Q: An aspartate stands out among the leucines and alanines of a mostly helical patch on the target, the HTH-type transcriptional regulator KmtR from Thiomonas sp.

The target sequence is: MVAEETIELLRAMANRRRLILLSLLLDGEHNVSALQALSGHTQACVSQHLAVMRKARLVAAQRRGHSVVYRLQPQVAGAVRELLGACLAPT

The starting binder, a nanobody, is: QVQLQESGGGLVQPGGSLRLSCAASGFTGGTPPMRWYRQAPGEEREFVAFITLSLGITNYADSVKGRFTISRDNGKNTLYLQMNSLKPEDTAVYFCVAVDRRQRVSWGQGTQVTVSS

The two are predicted to dock like this:
């Protein structure tokens, strides 16, 4: 059975820029400045895509003082790793 | 804070090859995430390639795909960029960038690559 929440999660993953951000977040939590530097995308682009992924419960934001860091939601991190590994990782 | 040392740049003719290296040090924990960028004179920095730590997923700018190969040696904390079939438009300063566990972004000093006949 495919729940509506699963469909929304897959829709949020179906974007080149978001897949790049997810692959970076598999390596650790990052704030927006780090994701900008690592992805090469603008701050506005990174923030927009993080908002989409947060609404879909792919990622979580955590306040740390005056800074916000993003991480993969733990309940989906394993599935994201397996999907990206199967589809994008070299053999 | 992560310290980065690029090397391997130089002057080559069109069609030539170079291999760039970026050695990372001054970090705690495991190898930091690292990427290659380049900047031609008067231009903004342009993404070139990355390879992820966990899965080894690679990604390349369209302009270099098929000609450049990114790799790393985690034992030496070194990121490599093999550049083949070089073109004049590849002329730029090539930088690596790393992010530490405190979210501080570090750039190397860069290494110049010049492709000219």
């Amino acid at each position: 059975m495919v729940a509506e929440e699963t469909i929304e999660l897959l829709r949020a993953m179906a974007n080149r820029r978001r897949l790049i951000l997810l692959s970076l977040l598999l390596d650790g939590e990052h704030n927006v400045s780090a994701l900008q530097a690592l992805s090469g995308h603008t701050q506005a682009c990174v923030s927009q895509h993080l908002a989409v992924m947060r609404k879909a419960r792919l990622v979580a934001a955590q306040r740390r003082g005056h800074s916000v860091v993003y991480r993969l939601q733990p309940q989906v991190a394993g599935a994201v790793r397996e999907l990206l590994g199967a589809c994008l990782a070299p053999t | 804070q992560v310290q980065l040392q690029e090397s391997g740049g130089g002057l080559v003719q069109p069609g030539g090859s170079l291999r760039l290296s970026c050695a990372a040090s001054g970090f705690t924990g495991g190898t930091p995430p690292m990427r290659w960028y380049r900047q031609a004179p008067g231009e903004e920095r342009e993404f070139v390639a990355f390879i992820t730590l966990s899965l080894g997923i690679t990604n390349y700018a369209d302009s270099v795909k098929g000609r450049f190969t990114i790799s790393r040696d985690n034992g030496k904390n070194t990121l490599y960029l093999q550049m083949n079939s070089l073109k004049p438009e590849d002329t730029a300063v090539y930088f690596c960038v790393a992010v530490d566990r405190r979210q501080r972004v570090s750039w190397g000093q860069g290494t110049q690559v010049t492709v000219s006949s």

How do they meet?

A: Every structure and binding effect here comes from calculation rather than experiment. Numbering runs sequentially along each chain, without an antibody scheme. The aspartate is the target's Asp27, which hydrogen-bonds to Leu53 and Ser54 in the binder's CDR2 loop. The binder's Pro33, Arg35 and Val99 gather around the target's Leu38. Each step makes a substitution in the best binder so far, called the reference.

Q: What does Q103Y do in CDR3?

A: It is predicted to destabilize the complex, so the starting design remains the reference. Gln103 hydrogen-bonds to the target's His30 and to the backbone of Glu29 and Asn31. The tyrosine variant cannot be placed reliably, but a rigid ring probably struggles to replace an amide that both donates and accepts hydrogen bonds.

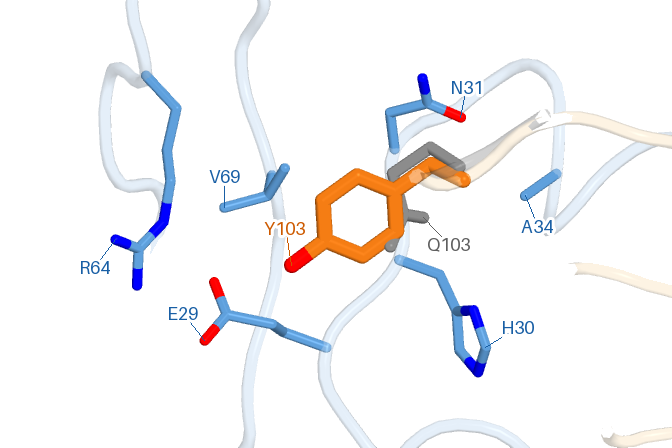
Q103Y is shown with the old side chain in gray, the new one in orange, and target residues including Glu29, His30 and Asn31 in blue. Throughout, dashed lines are the polar contacts of just the one model drawn; the text counts only contacts that most of the models share.

Q: And V99L, in the same loop?

A: The modelled interaction gets much weaker, and valine stays. Val99 rests against the target's Ala34 and Leu38. Leucine is also hydrophobic but reaches farther, so it may crowd that helix, though there is no dependable structure of the variant to confirm this.

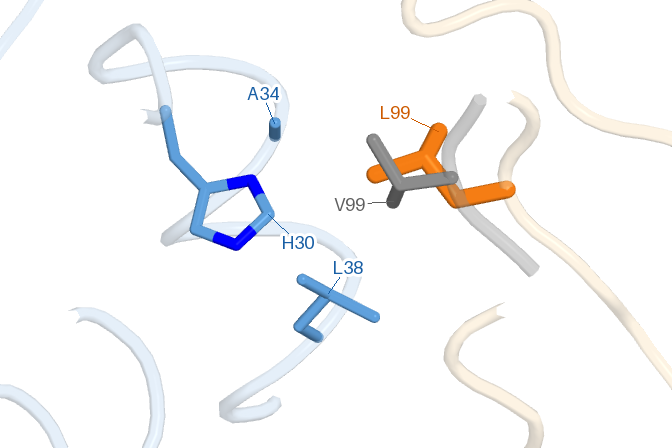
V99L appears beside the target's His30, Ala34 and Leu38.

Q: How does F50L fare in CDR2?

A: It is predicted to be helpful and enters the reference. Phe50 lies against the target's Ile20, whereas Leu50 meets Ser39. The binder's framework residue Tyr37 also gains a hydrogen bond to the backbone of the target's Gln36. Removing the ring may let this face of the nanobody settle more comfortably.

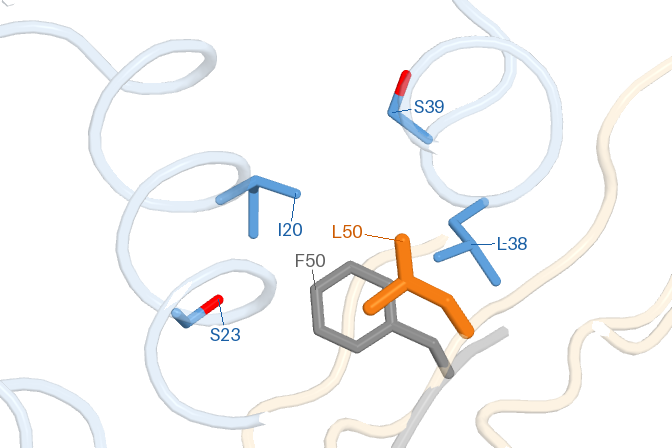
F50L is drawn with the target's Ile20, Ser23, Leu38 and Ser39.

Q: What about T31S in CDR1?

A: It is predicted to be harmless but brings no clear gain, so Thr31 stays. Neither residue keeps a lasting contact with the target, which may be why losing a methyl group matters so little.

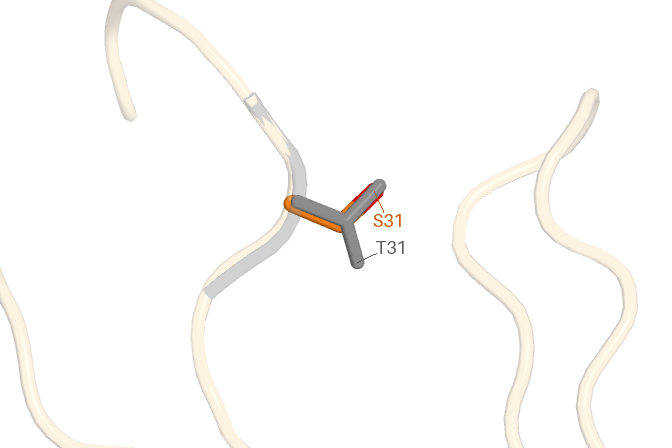
T31S is shown with no target residue near enough to draw.

Q: What happens with S54Y in CDR2?

A: The variant is less likely to bind, by the model, and is set aside. Ser54 bonds to the target's Asp27 through both backbone and side chain. Tyrosine keeps the backbone bond, leans on the target's Leu26 and Arg81, and hydrogen-bonds to that arginine, but gives up the side-chain bond to Asp27.

Elsewhere, the binder's Arg35 and Thr52 gain contacts, while its Tyr37 loses the target's Gln36 and its packing on Ala37, and its Phe47 leaves the target's Ser39. The new contacts apparently do not repay the losses.

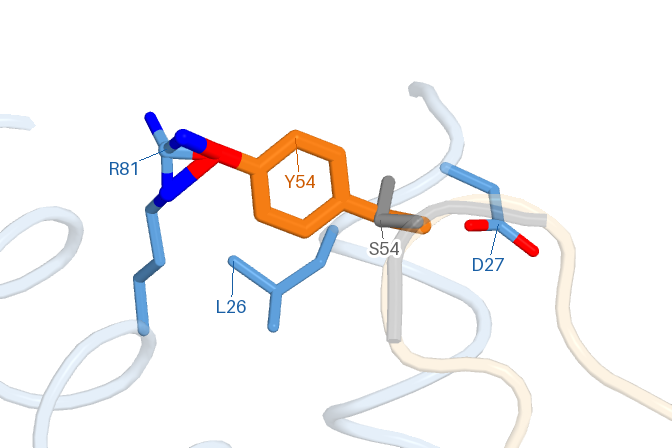
S54Y appears with the target's Leu26, Asp27 and Arg81.

Q: And V97P, at the base of CDR3?

A: This is predicted to be harmful, so Val97 remains. Valine only grazes the target's Ala37, and proline has no persistent partner. The binder's Thr52 gains a hydrogen bond to the target's Ser23, but its Pro33, Tyr37 and Phe47 lose contacts with the target's Leu38, Gln36 and Ser39, respectively. Proline may distort the backbone that supports these residues.

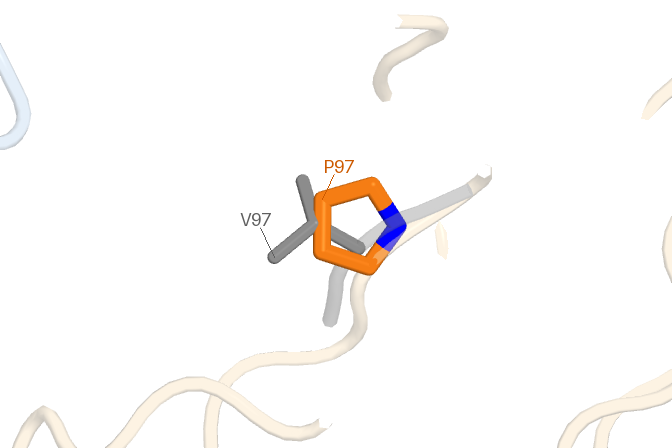
V97P is shown with the old binder laid onto the new pose and no target residue within drawing range.

Q: What does T52S do in CDR2?

A: It is predicted to stabilize the complex, and the reference now carries F50L+T52S. Thr52 presses on the target's Ser23, while serine only brushes Ser23 and Asp27. The binder's Ile57 now reaches that same Ser23, so trimming the methyl group may make room for a neighbour to fit.

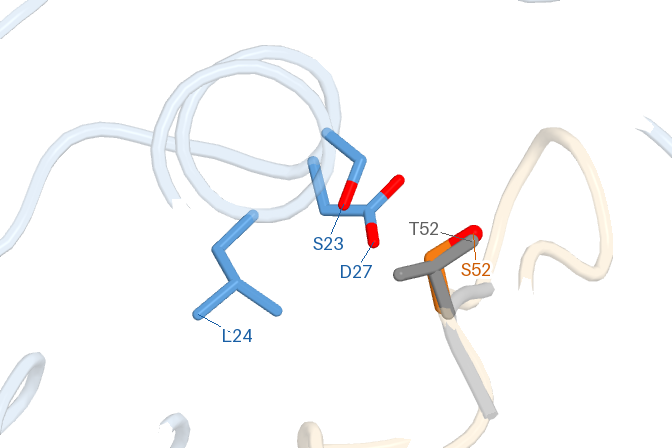
T52S is drawn beside the target's Ser23, Leu24 and Asp27.

Q: How about I57P, farther along that loop?

A: By the model, this variant is far less likely to bind, and it is dropped. Ile57 spans the target's Ser23, Leu84 and Leu88. No trustworthy arrangement emerges with proline, which probably both shortens the hydrophobic reach and constrains the loop.

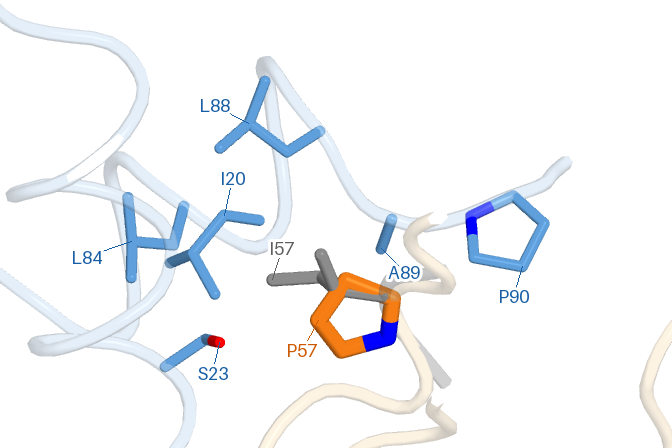
The I57P variant is laid onto the earlier design's pose, near target residues including Ser23, Leu84 and Leu88.

Q: What follows from P33I in CDR1?

A: It is predicted to destabilize the complex greatly, so proline is kept. Pro33 sits against the target's Leu38, and the isoleucine variant has no reliable placement. The compact ring may fit this spot, hold CDR1 in shape, or both.

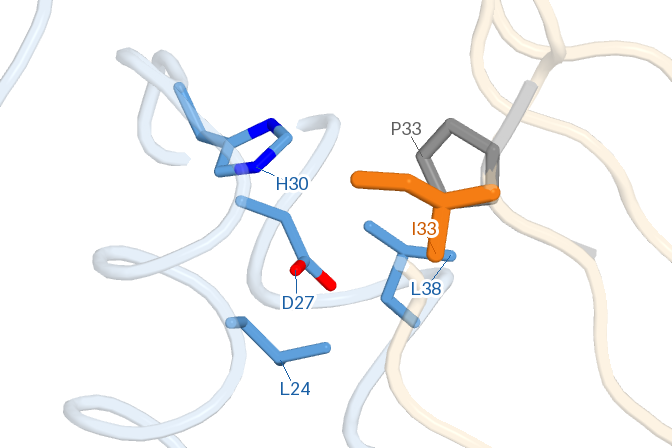
P33I appears among the target's Leu24, Asp27, His30 and Leu38.

Q: And V99I in CDR3?

A: The modelled interaction becomes far weaker, leaving the reference unchanged. Like valine, isoleucine touches the target's Ala34 and Leu38. However, the binder's Tyr37 loses its bond to the target's Gln36 backbone and its packing against Ala37. As with leucine, a single extra carbon may be more than this position can accommodate.

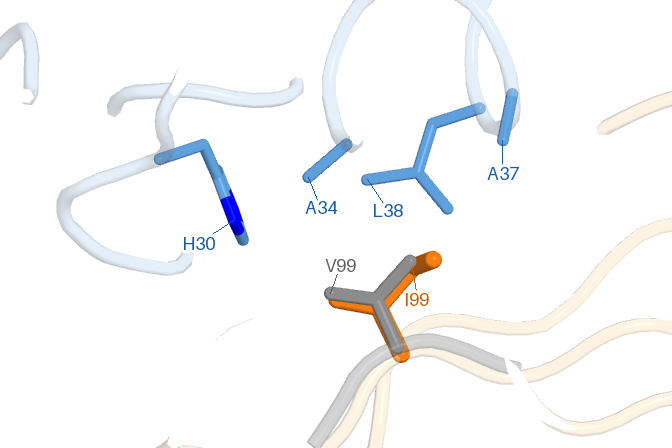
V99I is shown with the target's His30, Ala34, Ala37 and Leu38.

Q: What does T31S do now that Ser52 is present?

A: Predicted binding is again essentially unchanged, and threonine is retained. Neither side chain at this CDR1 position engages the target consistently.

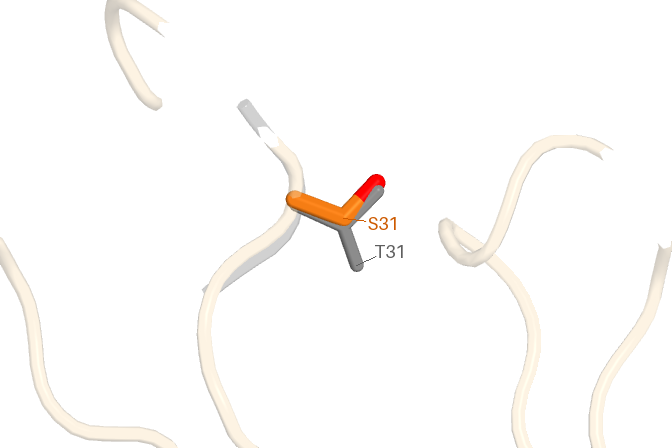
T31S is drawn without target residues, as none lies close enough.

Q: What about R35Q, also in CDR1?

A: The modelled interaction gets much stronger, making F50L+T52S+R35Q the reference. Arg35 lies against the target's Leu38 and hydrogen-bonds to its backbone. Glutamine keeps only the packing, but the binder's Leu50 now reaches the target's Ile20, and its Ser52 settles against the target's Ser23. A shorter, neutral side chain plausibly suits this leucine-rich surface because it avoids partly burying a charge and lets its neighbours approach.

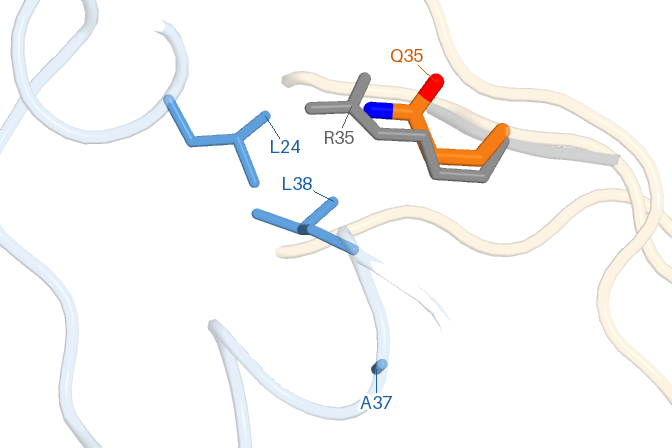
R35Q appears beside the target's Leu24, Ala37 and Leu38.

Q: How does V99Y fare in CDR3?

A: It is predicted to be very harmful and is not adopted. Valine's fit against the target's Ala34 and Leu38 gives way to a complex that cannot be modelled with confidence. Together with leucine and isoleucine, tyrosine suggests a tight size limit here.

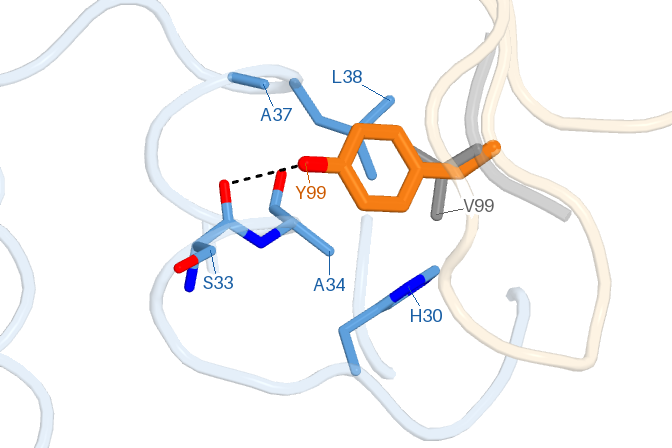
V99Y is drawn with target residues including His30, Ala34 and Leu38.

Q: And N59I in CDR2?

A: Binding becomes much less likely, by the model, so Asn59 stays. Both residues touch the target's Ile20. With isoleucine, the binder's Leu50 loses the target's Ile20 and Ser39, and its Ser52 loses Ser23, although its Tyr37 gains a bond to the target's Gly40 backbone. The branched side chain may push its neighbours out of position.

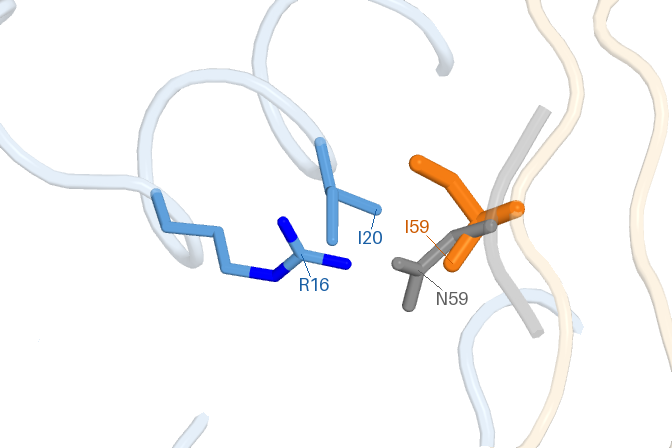
N59I is shown near the target's Arg16 and Ile20.

Q: What happens with L50W in that loop?

A: It is predicted to destabilize the complex severely, and leucine remains. Leu50 touches the target's Ile20 and Ser39, whereas tryptophan covers Ile20, Ser23 and Leu24. The binder's Ser52 and Ile57 both lose the target's Ser23, with Ile57 gaining Ala89. The large ring seems to displace them, consistent with leucine also outperforming phenylalanine.

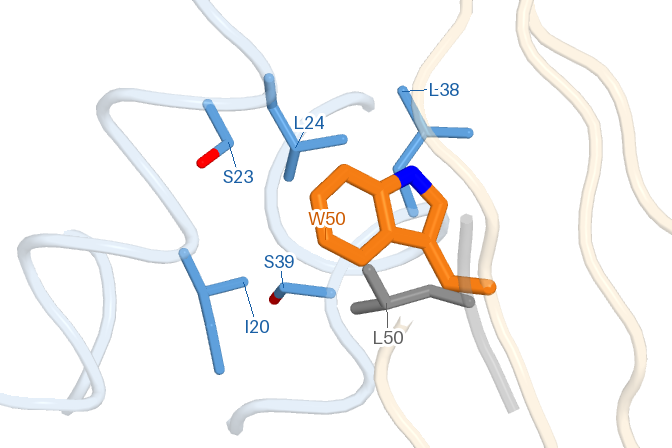
L50W appears with the target's Ile20, Ser23, Leu24, Leu38 and Ser39.

Q: What does S52H do nearby?

A: The modelled interaction weakens sharply, so serine is kept. Ser52 simply rests on the target's Ser23. Histidine contacts the target's Ser23 and Leu26 and hydrogen-bonds to the Ser23 backbone and to Asp27. Yet the binder's Leu53 loses its backbone bond to Asp27, and its Ile57 trades the target's Ser23 for Ala89. As with threonine, extra bulk here appears to cost the surrounding loop its fit.

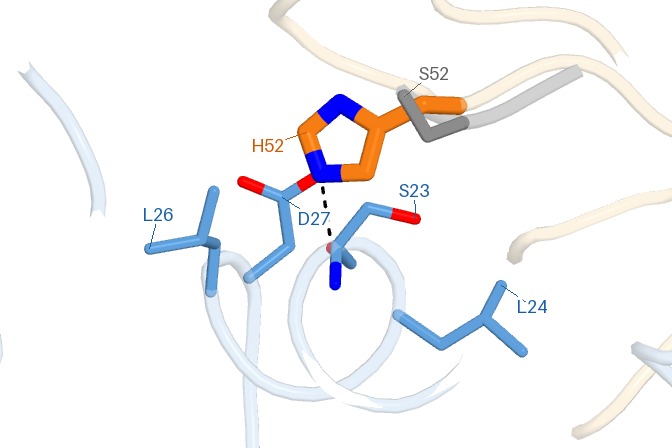
S52H is drawn beside the target's Ser23, Leu24, Leu26 and Asp27.

Q: Which design is best overall?

A: The one carrying R35Q+F50L+T52S, which by the model is far more likely to bind than the start and has a confidently predicted interface.

Its sequence is: QVQLQESGGGLVQPGGSLRLSCAASGFTGGTPPMQWYRQAPGEEREFVALISLSLGITNYADSVKGRFTISRDNGKNTLYLQMNSLKPEDTAVYFCVAVDRRQRVSWGQGTQVTVSS

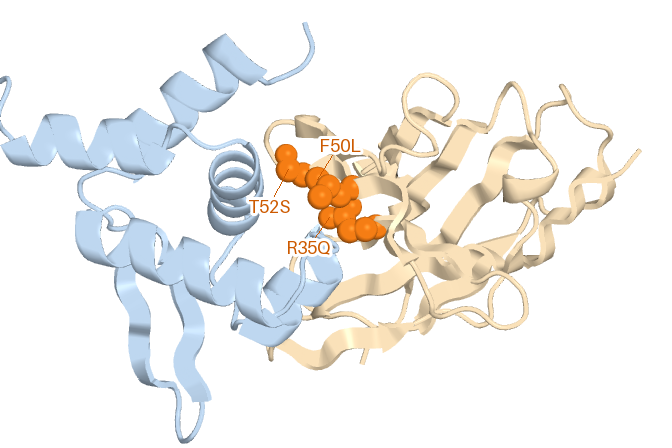
The whole final complex shows the target in pale blue and the binder in pale orange, with the side chains of R35Q+F50L+T52S as orange spheres.

Q: So what does this target want from a binder?

A: The predictions favor hydrogen-bond anchors around closely fitted hydrophobic packing. The binder's Leu53 backbone and small, polar Ser54 hold the target's Asp27. Its Gln103 amide engages the target's loop from Glu29 to Asn31, and its Tyr37 bonds to the target's backbone at Gln36 and Ala37.

Around the target's Leu38, they favor proline at binder position 33, neutral glutamine over arginine at 35, and valine over the larger residues tried at 99. In CDR2, they favor leucine over aromatic rings at 50, a small serine at 52 and asparagine over isoleucine at 59, with hydrophobic Leu55 and Ile57 covering the target's Leu84 and its surroundings.

The changes to avoid, by the model, are proline at binder positions 57 or 97, tyrosine at 54 or 103, and added bulk at 50, 52 or 99. On this surface, a larger side chain can gain contacts of its own and still weaken predicted binding, apparently by disturbing those of its neighbours.